A binder for this site on a bacterial transposase IS200-like domain-containing protein faced a mixed chemical problem. Exposed strands offered nonpolar side chains to cover, but among and around them lay histidines, lysine and arginines, polar groups that are costly to bury without partners.

Target sequence: MPRRPRGSTGAFTYHVLNRAVRRALLFDTPADYERFEQVLMQALQRVPVLLLAYCAMPNHWHLIVWADKVSDLSRFMHWLTMTHAQRWHAQHGTAGTGPVYQGRFKGVPIESDAHLLTACRYVERNAFSGGLVARAEEWRWSSAWRRCNHREDELLHTWPIPVPSNWLESLNQA

Starting design, a 75-residue minibinder: MTENGRELKASAEEQLRDAQEYADGVEDPGLRAESQAQTAAIKERMEGSNDFSILFDAWLGPVAVIDRIMNIESQ

Folding the sequences together gives this model.
């Protein structure tokens, strides 16, 4: 039986997400988001995964990532989720009070350039479509903000395809 | 259908079940009915398909339903 393609040396892009327990927040204050971004930066340093796009929403987050193999994706997501939950509890004084996240992360492979653009658009416009900001690039806790503010190098890797010339416009269309 | 297509279909079906559960748990009757209609429409479009593009959209659709419910419930 042939091996699964995502266990090979080929490029593997994924849309991944996790969610707070229902009706709970992951992030209430700017400091909560900043701590998550610090954990995310640490996870990217520890595991060979590349971040292409993200958006952190008050009660869930989305990442578009590249991993050379599925085991690296799993290691990255496990470390990120576990470390963030531990630090979340430490900061809020809630150790032992139950899970922060609903469960393990959700995700799917992205196998085409068209689907990569669709996934990246969904992720980067999430706060705009959710009504939190008037424009997608205004949401500080997103890759759209980082590119527009020249802060992409802190977390982001370049895309495997050119960013469309009308990308920012496309994020802000209904 | 490829192995990735089978995994996508299984993941889309799981996300659809999660979205149906989320919709059923909405307290506001208007949002509940709207969310239930959205999940029913996604189920109908996905039903019987093995087309990767249809299934990719069918994974993202339930994700968006859940995201919208979660955004409204956090306000």
């Amino acid at each position: 039986m042939p091996r699964r393609p995502r266990g090979s040396t080929g490029a593997f892009t994924y849309h991944v997400l996790n969610r707070a327990v229902r009706r709970a927040l992951l992030f209430d204050t700017p400091a909560d988001y900043e701590r998550f971004e610090q954990v995310l930066m640490q996870a990217l340093q520890r595991v060979p995964v590349l971040l292409l796009a993200y958006c952190a929403m008050p009660n869930h987050w989305h990442l578009i990532v590249w991993a050379d193999k599925v085991s690296d994706l799993s290691r990255f997501m496990h470390w990120l989720t576990m470390t963030h939950a531990q630090r979340w509890h430490a900061q809020h004084g809630t150790a032992g009070t139950g899970p922060v996240y609903q469960g393990r992360f959700k995700g799917v492979p992205i196998e085409s350039d068209a689907h990569l653009l669709t996934a990246c658009r969904y992720v980067e416009r999430n706060a705009f479509s959710g009504g939190l900001v008037a424009r997608a690039e205004e949401w500080r806790w997103s890759s759209a903000w980082r590119r527009c503010n020249h802060r992409e190098d802190e977390l982001l890797h370049t895309w495997p395809i050119p960013v469309p010339s009308n990308w920012l416009e496309s994020l802000n269309q209904a | 259908m490829t192995e990735n297509g089978r995994e996508l279909k299984a993941s889309a079906e799981e996300q659809l079940r999660d979205a149906q559960e989320y919709a059923d748990g909405v307290e506001d009757p208007g949002l509940r009915a709207e969310s239930q209609a959205q999940t029913a429409a996604i189920k109908e479009r996905m039903e019987g398909s093995n087309d990767f593009s249809i299934l990719f959209d069918a994974w993202l659709g339930p994700v968006a339903v859940i995201d919208r419910i979660m955004n409204i419930e956090s306000q």

All structures here were predictions, and every statement about binding was inferred from them without measurement.

Initially, the binder's third helix laid F52, F56, W59, L60 and V63 across a target surface that included H15, L17, V108, H115 and Y122. Its first helix ran from target E111 past K106 to the loop bearing R22 and R23. A script chose the mutations, and each step modified the running best, beginning with this design.

## Step 1: E21L+E73A

With E21L+E73A, computed binding went down sharply. Binder E21, in the first helix, had only grazed target R22, but E73, in the third, had formed salt bridges with R22 and R23. The variant could not be placed reliably on the target. Removing acids beside an arginine loop plausibly cost electrostatic attraction, though neither mutation was tested alone.

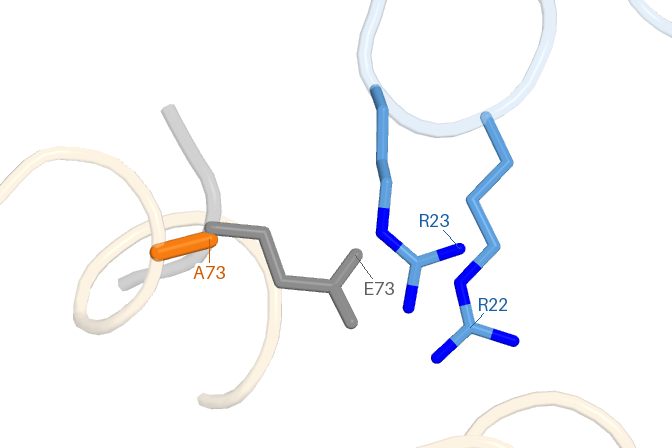
E73A near target R22 and R23, with the variant overlaid on the earlier pose (old side chain gray, new orange, target residues blue). Throughout, dashed lines are the polar contacts of just the one model drawn; the text goes by what most predictions agree on, which may be fewer bonds.

## Step 2: N4K+Y22R

N4K+Y22R was expected to reduce affinity greatly. In the first helix, binder N4 had hydrogen-bonded to target E111, while Y22 had rested against target R22 and hydrogen-bonded to Q102. No dependable pose emerged. Exchanging an aromatic ring for a positive charge beside an arginine may have turned favorable packing into repulsion.

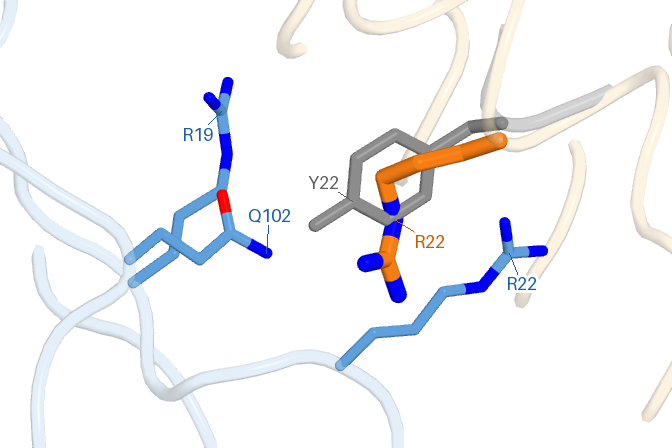
Y22R near target R19, R22 and Q102, with the variant overlaid on the earlier pose.

## Step 3: L8M+N71V

Computed binding went down steeply for L8M+N71V. Binder M8, in the first helix, covered target V108 as leucine had. Late in the third helix, V71 packed against target G130 and L132, where asparagine had made only glancing contacts. Binder Y22 also moved from target R22 and Q102 to R23. These changes did not clearly explain the drop.

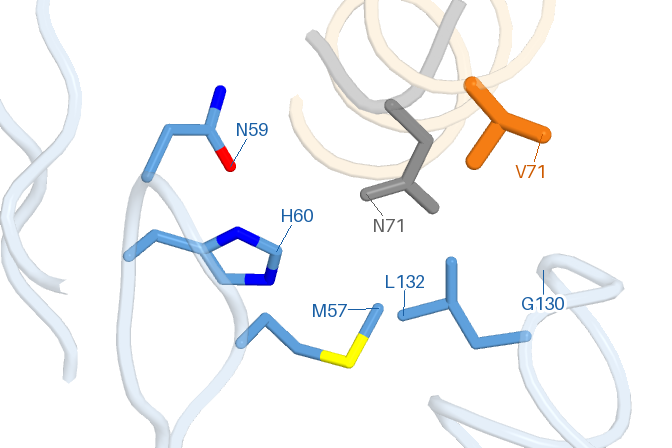
N71V beside target M57, N59, H60, G130 and L132.

## Step 4: F56H+N71H

F56H+N71H was expected to enhance affinity and became the running best. Binder F56 had lain against target H115 and T118. Histidine kept a flat ring there, packed on V108, and hydrogen-bonded to target H15 and H115, which phenylalanine cannot do. Binder H71 merely brushed the target around G131 and L132.

The pose shifted, bringing binder F52 onto target V108 while breaking the N4 hydrogen bond to target E111 and the E14 salt bridge to target K106. With so much moving, neither histidine could be credited alone.

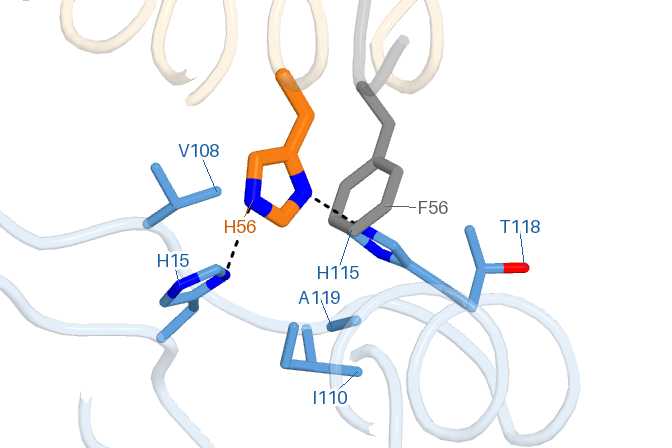
F56H among target H15, V108, I110, H115, T118 and A119.

## Step 5: Y22E+E73F

For Y22E+E73F, computed binding went far down. Binder Y22 had packed against target R22 and R23, whereas E73 by now scarcely reached R23. The prediction gave no trustworthy placement. An acid at position 22 might seem suited to arginines, but the tyrosine's broad surface may have mattered more than charge.

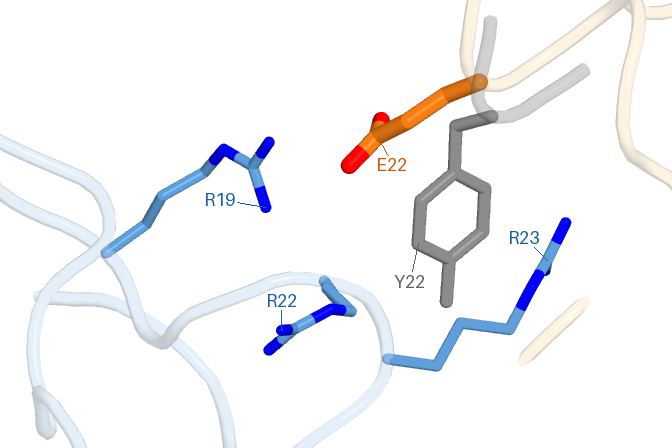
Y22E near target R19, R22 and R23, with the variant overlaid on the earlier pose.

## Step 6: F52E+D67E

A large reduction in affinity was expected from F52E+D67E. Binder F52 had covered target V108, P109, E111 and H115; glutamate kept no lasting contact, probably being ill-suited to nonpolar residues and another acid. The binder adopted a different pose, in which position 67, formerly against target H60, formed a salt bridge with R19 and lay against L17 and K106.

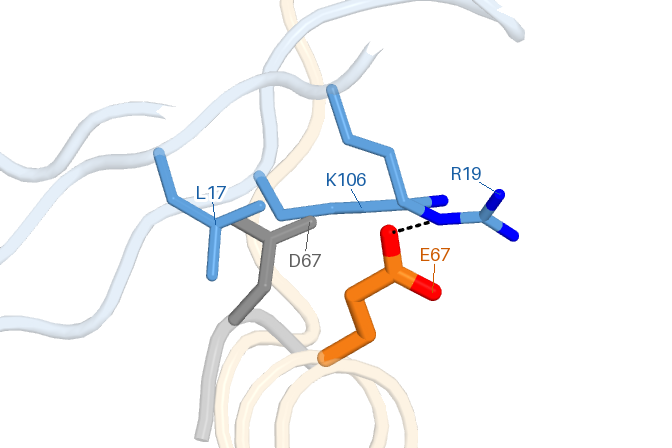
D67E near target L17, R19 and K106, with the old binder overlaid on the new pose.

## Step 7: H56F+H71Y

H56F+H71Y sent computed binding down heavily. Restored binder F56 packed on target V108, H115 and A119 without histidine's hydrogen bonds, and the larger Y71 settled against target G131. Binder F52 left target V108 and P109, although N4 and E14 regained their polar contacts. Either ring could have disturbed the seating of the third helix.

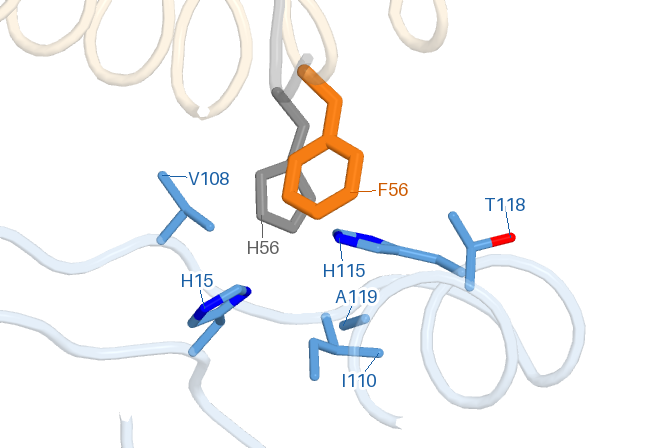
H56F among target H15, V108, I110, H115, T118 and A119.

## Step 8: Y22Q+H56S

Y22Q+H56S was expected to reduce affinity severely. Binder Q22 hydrogen-bonded to target R22 but lost tyrosine's packing on the arginines. Binder S56 retained target H115 while losing H15 and V108. The pose shifted, and binder F52 slipped off target V108 and P109. Smaller polar groups apparently could not replace the surface these rings had supplied.

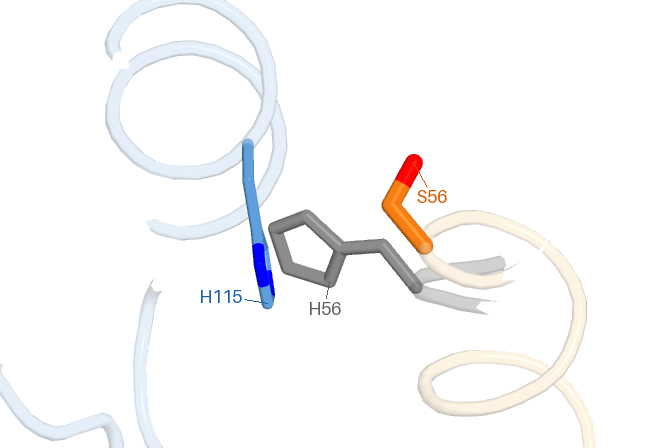
H56S beside target H115, with the old binder overlaid on the new pose.

## Step 9: L8R+W59S

Computed binding went down drastically with L8R+W59S. Binder W59 had spanned the target strands from H15 to L17 and K106 to V108, and L8 had also covered V108. No credible pose remained. Serine would leave most of tryptophan's footprint empty, and arginine would bring charge to a nonpolar patch, so both mutations were plausible causes.

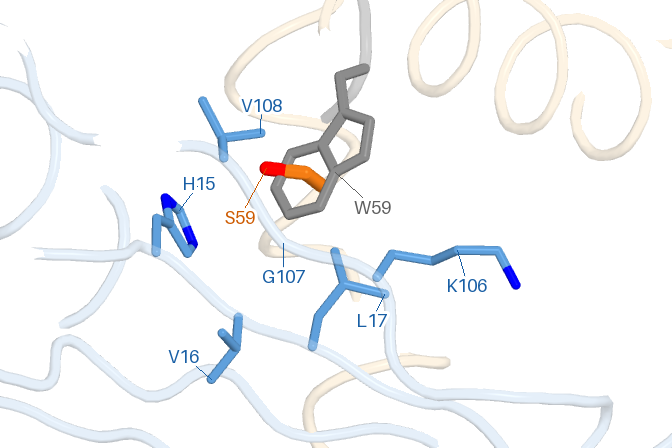
W59S near target H15, V16, L17, K106, G107 and V108, with the variant overlaid on the earlier pose.

## Step 10: D67T+S74N

With D67T+S74N, computed binding went up, and both mutations joined the running best. Binder D67 had simply packed on target H60; threonine packed against and hydrogen-bonded to both N59 and H60. Its short, neutral side chain likely suited this polar turn. Position 74, near the binder's end, made no stable contact before or after, making T67 the likelier, though unproven, contributor. Binder N4 also recovered its hydrogen bond to target E111.

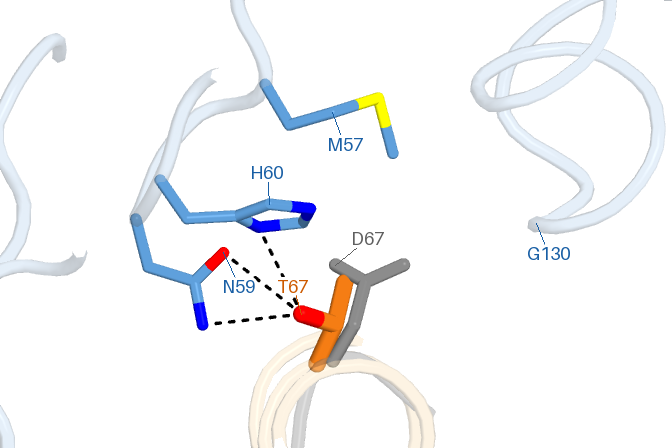
D67T beside target M57, N59, H60 and G130.

## Step 11: T39V+H56F

T39V+H56F left computed binding essentially unchanged, and the running best stayed. Binder position 39, in the second helix, remained off the interface. F56 gave up histidine's hydrogen bonds but packed on target H15, V108, H115 and A119. Those bonds therefore seemed dispensable here, which cast suspicion on H71Y in step 7, although the backgrounds differed.

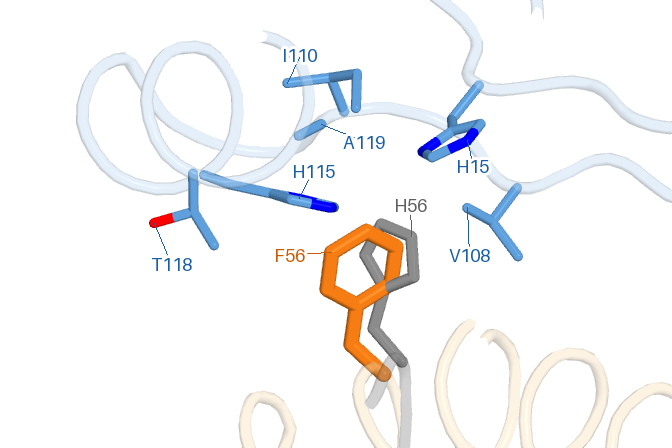
H56F among target H15, V108, I110, H115, T118 and A119.

## Step 12: N4L+V26D

The pair N4L+V26D was expected to reduce affinity considerably. Binder L4 still touched target P109 but could not hydrogen-bond to E111. In the loop after the first helix, D26 lost valine's faint contact with target R23 and formed no salt bridge. Since step 4 had tolerated losing the E111 bond, the contacts explained this result only partly.

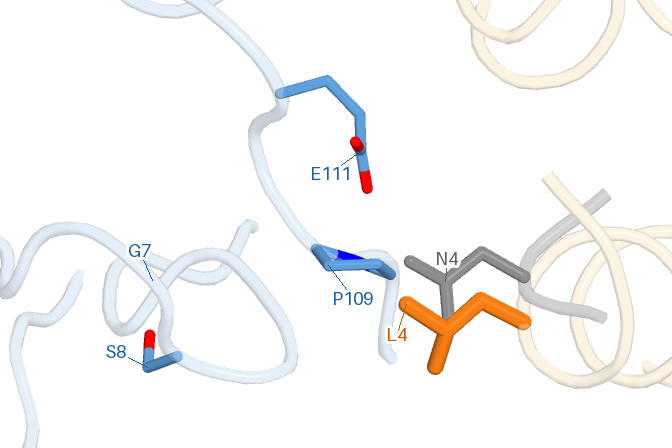
N4L near target G7, S8, P109 and E111.

## Step 13: L8Y+Q15D

Computed binding went down with L8Y+Q15D. Binder Y8 kept leucine's contact with target V108. Midway along the first helix, D15 replaced glutamine's packing on target K106 with salt bridges to R19 and K106. Meanwhile, the backbone of binder Y22 and G25 lost its hydrogen bonds to target R23. Exposed salt bridges compete with water and may have repaid too little.

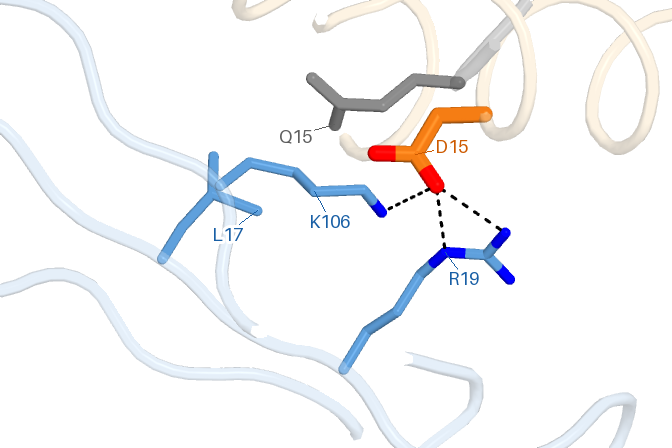
Q15D beside target L17, R19 and K106.

## Step 14: E21Q+A64I

E21Q+A64I was expected to reduce affinity by a wide margin. Binder E21 had held no persistent contact, and A64, in the third helix, had lightly touched target Y122. The variant's position on the target was uncertain. Branched isoleucine may have crowded Y122, or losing an acid may have lessened attraction to the arginine loop.

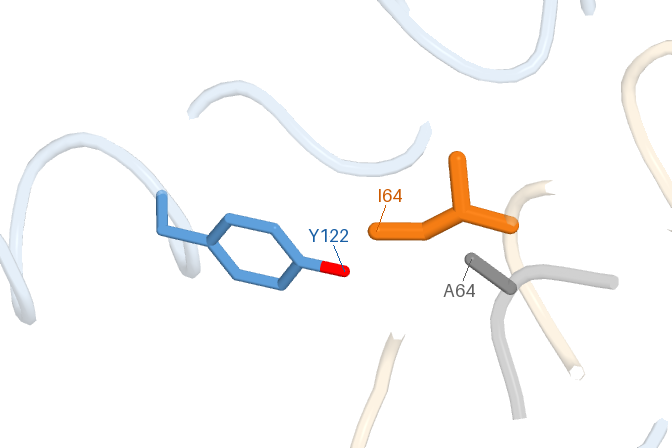
A64I near target Y122, with the variant overlaid on the earlier pose.

## Step 15: V26Y+L60M

After V26Y+L60M, computed binding went down a long way. Binder Y26 only skimmed target R23, like valine. M60 retained leucine's packing on target H15 and Y122 and added a backbone hydrogen bond to Y122. However, binder Y22 and G25 again lost their backbone bonds to target R23, hinting at a disturbed fit beside that loop without accounting for so large a fall.

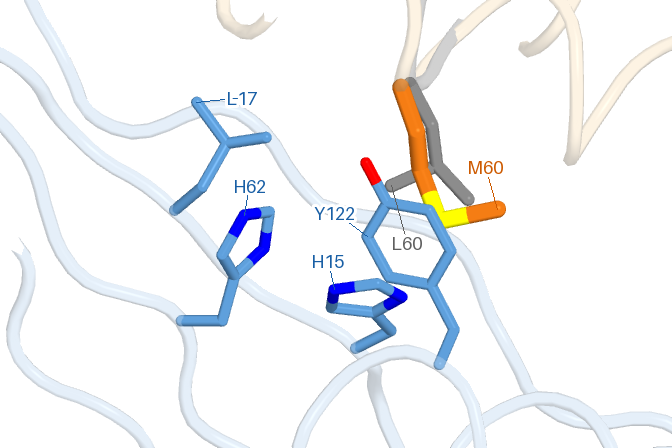
L60M among target H15, L17, H62 and Y122.

## Step 16: E14L+M70W

E14L+M70W was expected to leave affinity about the same and was not kept. Binder L14 lost glutamate's marginal contact with target K106. In the third helix, W70 packed on target L25 and P58 as methionine had, but no longer on N59. This edge seemed to accept extra bulk without rewarding it.

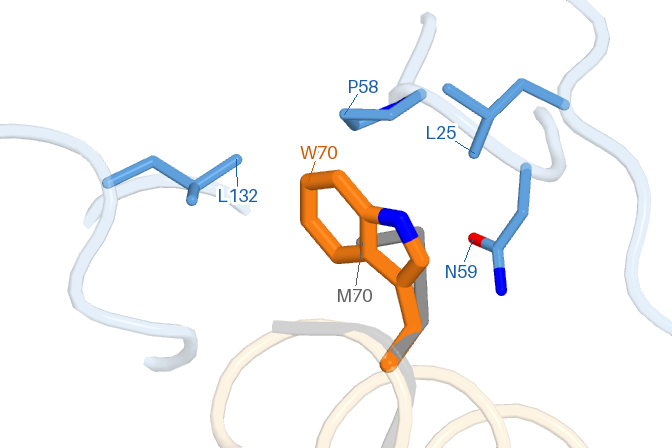
M70W beside target L25, P58, N59 and L132.

## What the predictions favored

The best design came from step 10 and carried F56H+D67T+N71H+S74N. It had a confidently modelled interface and was expected to enhance affinity over the start.

Final sequence: MTENGRELKASAEEQLRDAQEYADGVEDPGLRAESQAQTAAIKERMEGSNDFSILHDAWLGPVAVITRIMHIENQ

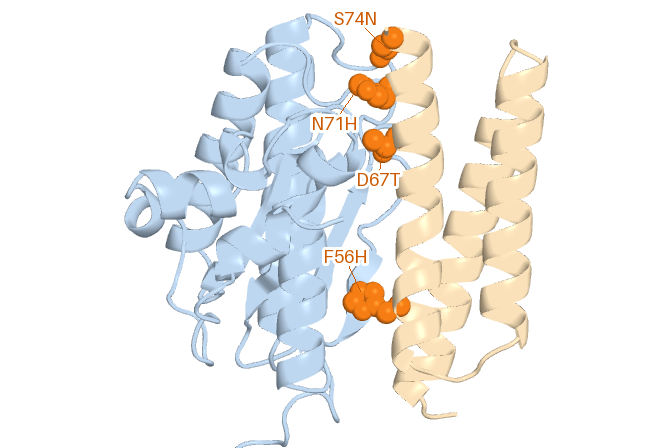
The final complex, with the target pale blue, the binder pale orange and side chains differing from the start as orange spheres.

The predictions favored a third helix with large aromatics at binder positions 52 and 59 covering the target strands around V108, and a ring, histidine or phenylalanine, at 56 against target H15 and H115. Further along, they favored leucine at 60 and alanine at 64 near target Y122, a short hydrogen-bonding threonine at 67 for target N59 and H60, a nonpolar side chain at 70, and histidine at 71 beside target L132. In the first helix, they favored N4 for target E111, L8 for target V108, and Y22 against the target's R22 and R23.

Because mutations came in pairs, these preferences remained inferences. The predictions argued chiefly against replacing interface rings with small or charged groups, adding bulk at binder position 64, and introducing acids merely because the target's arginines were near.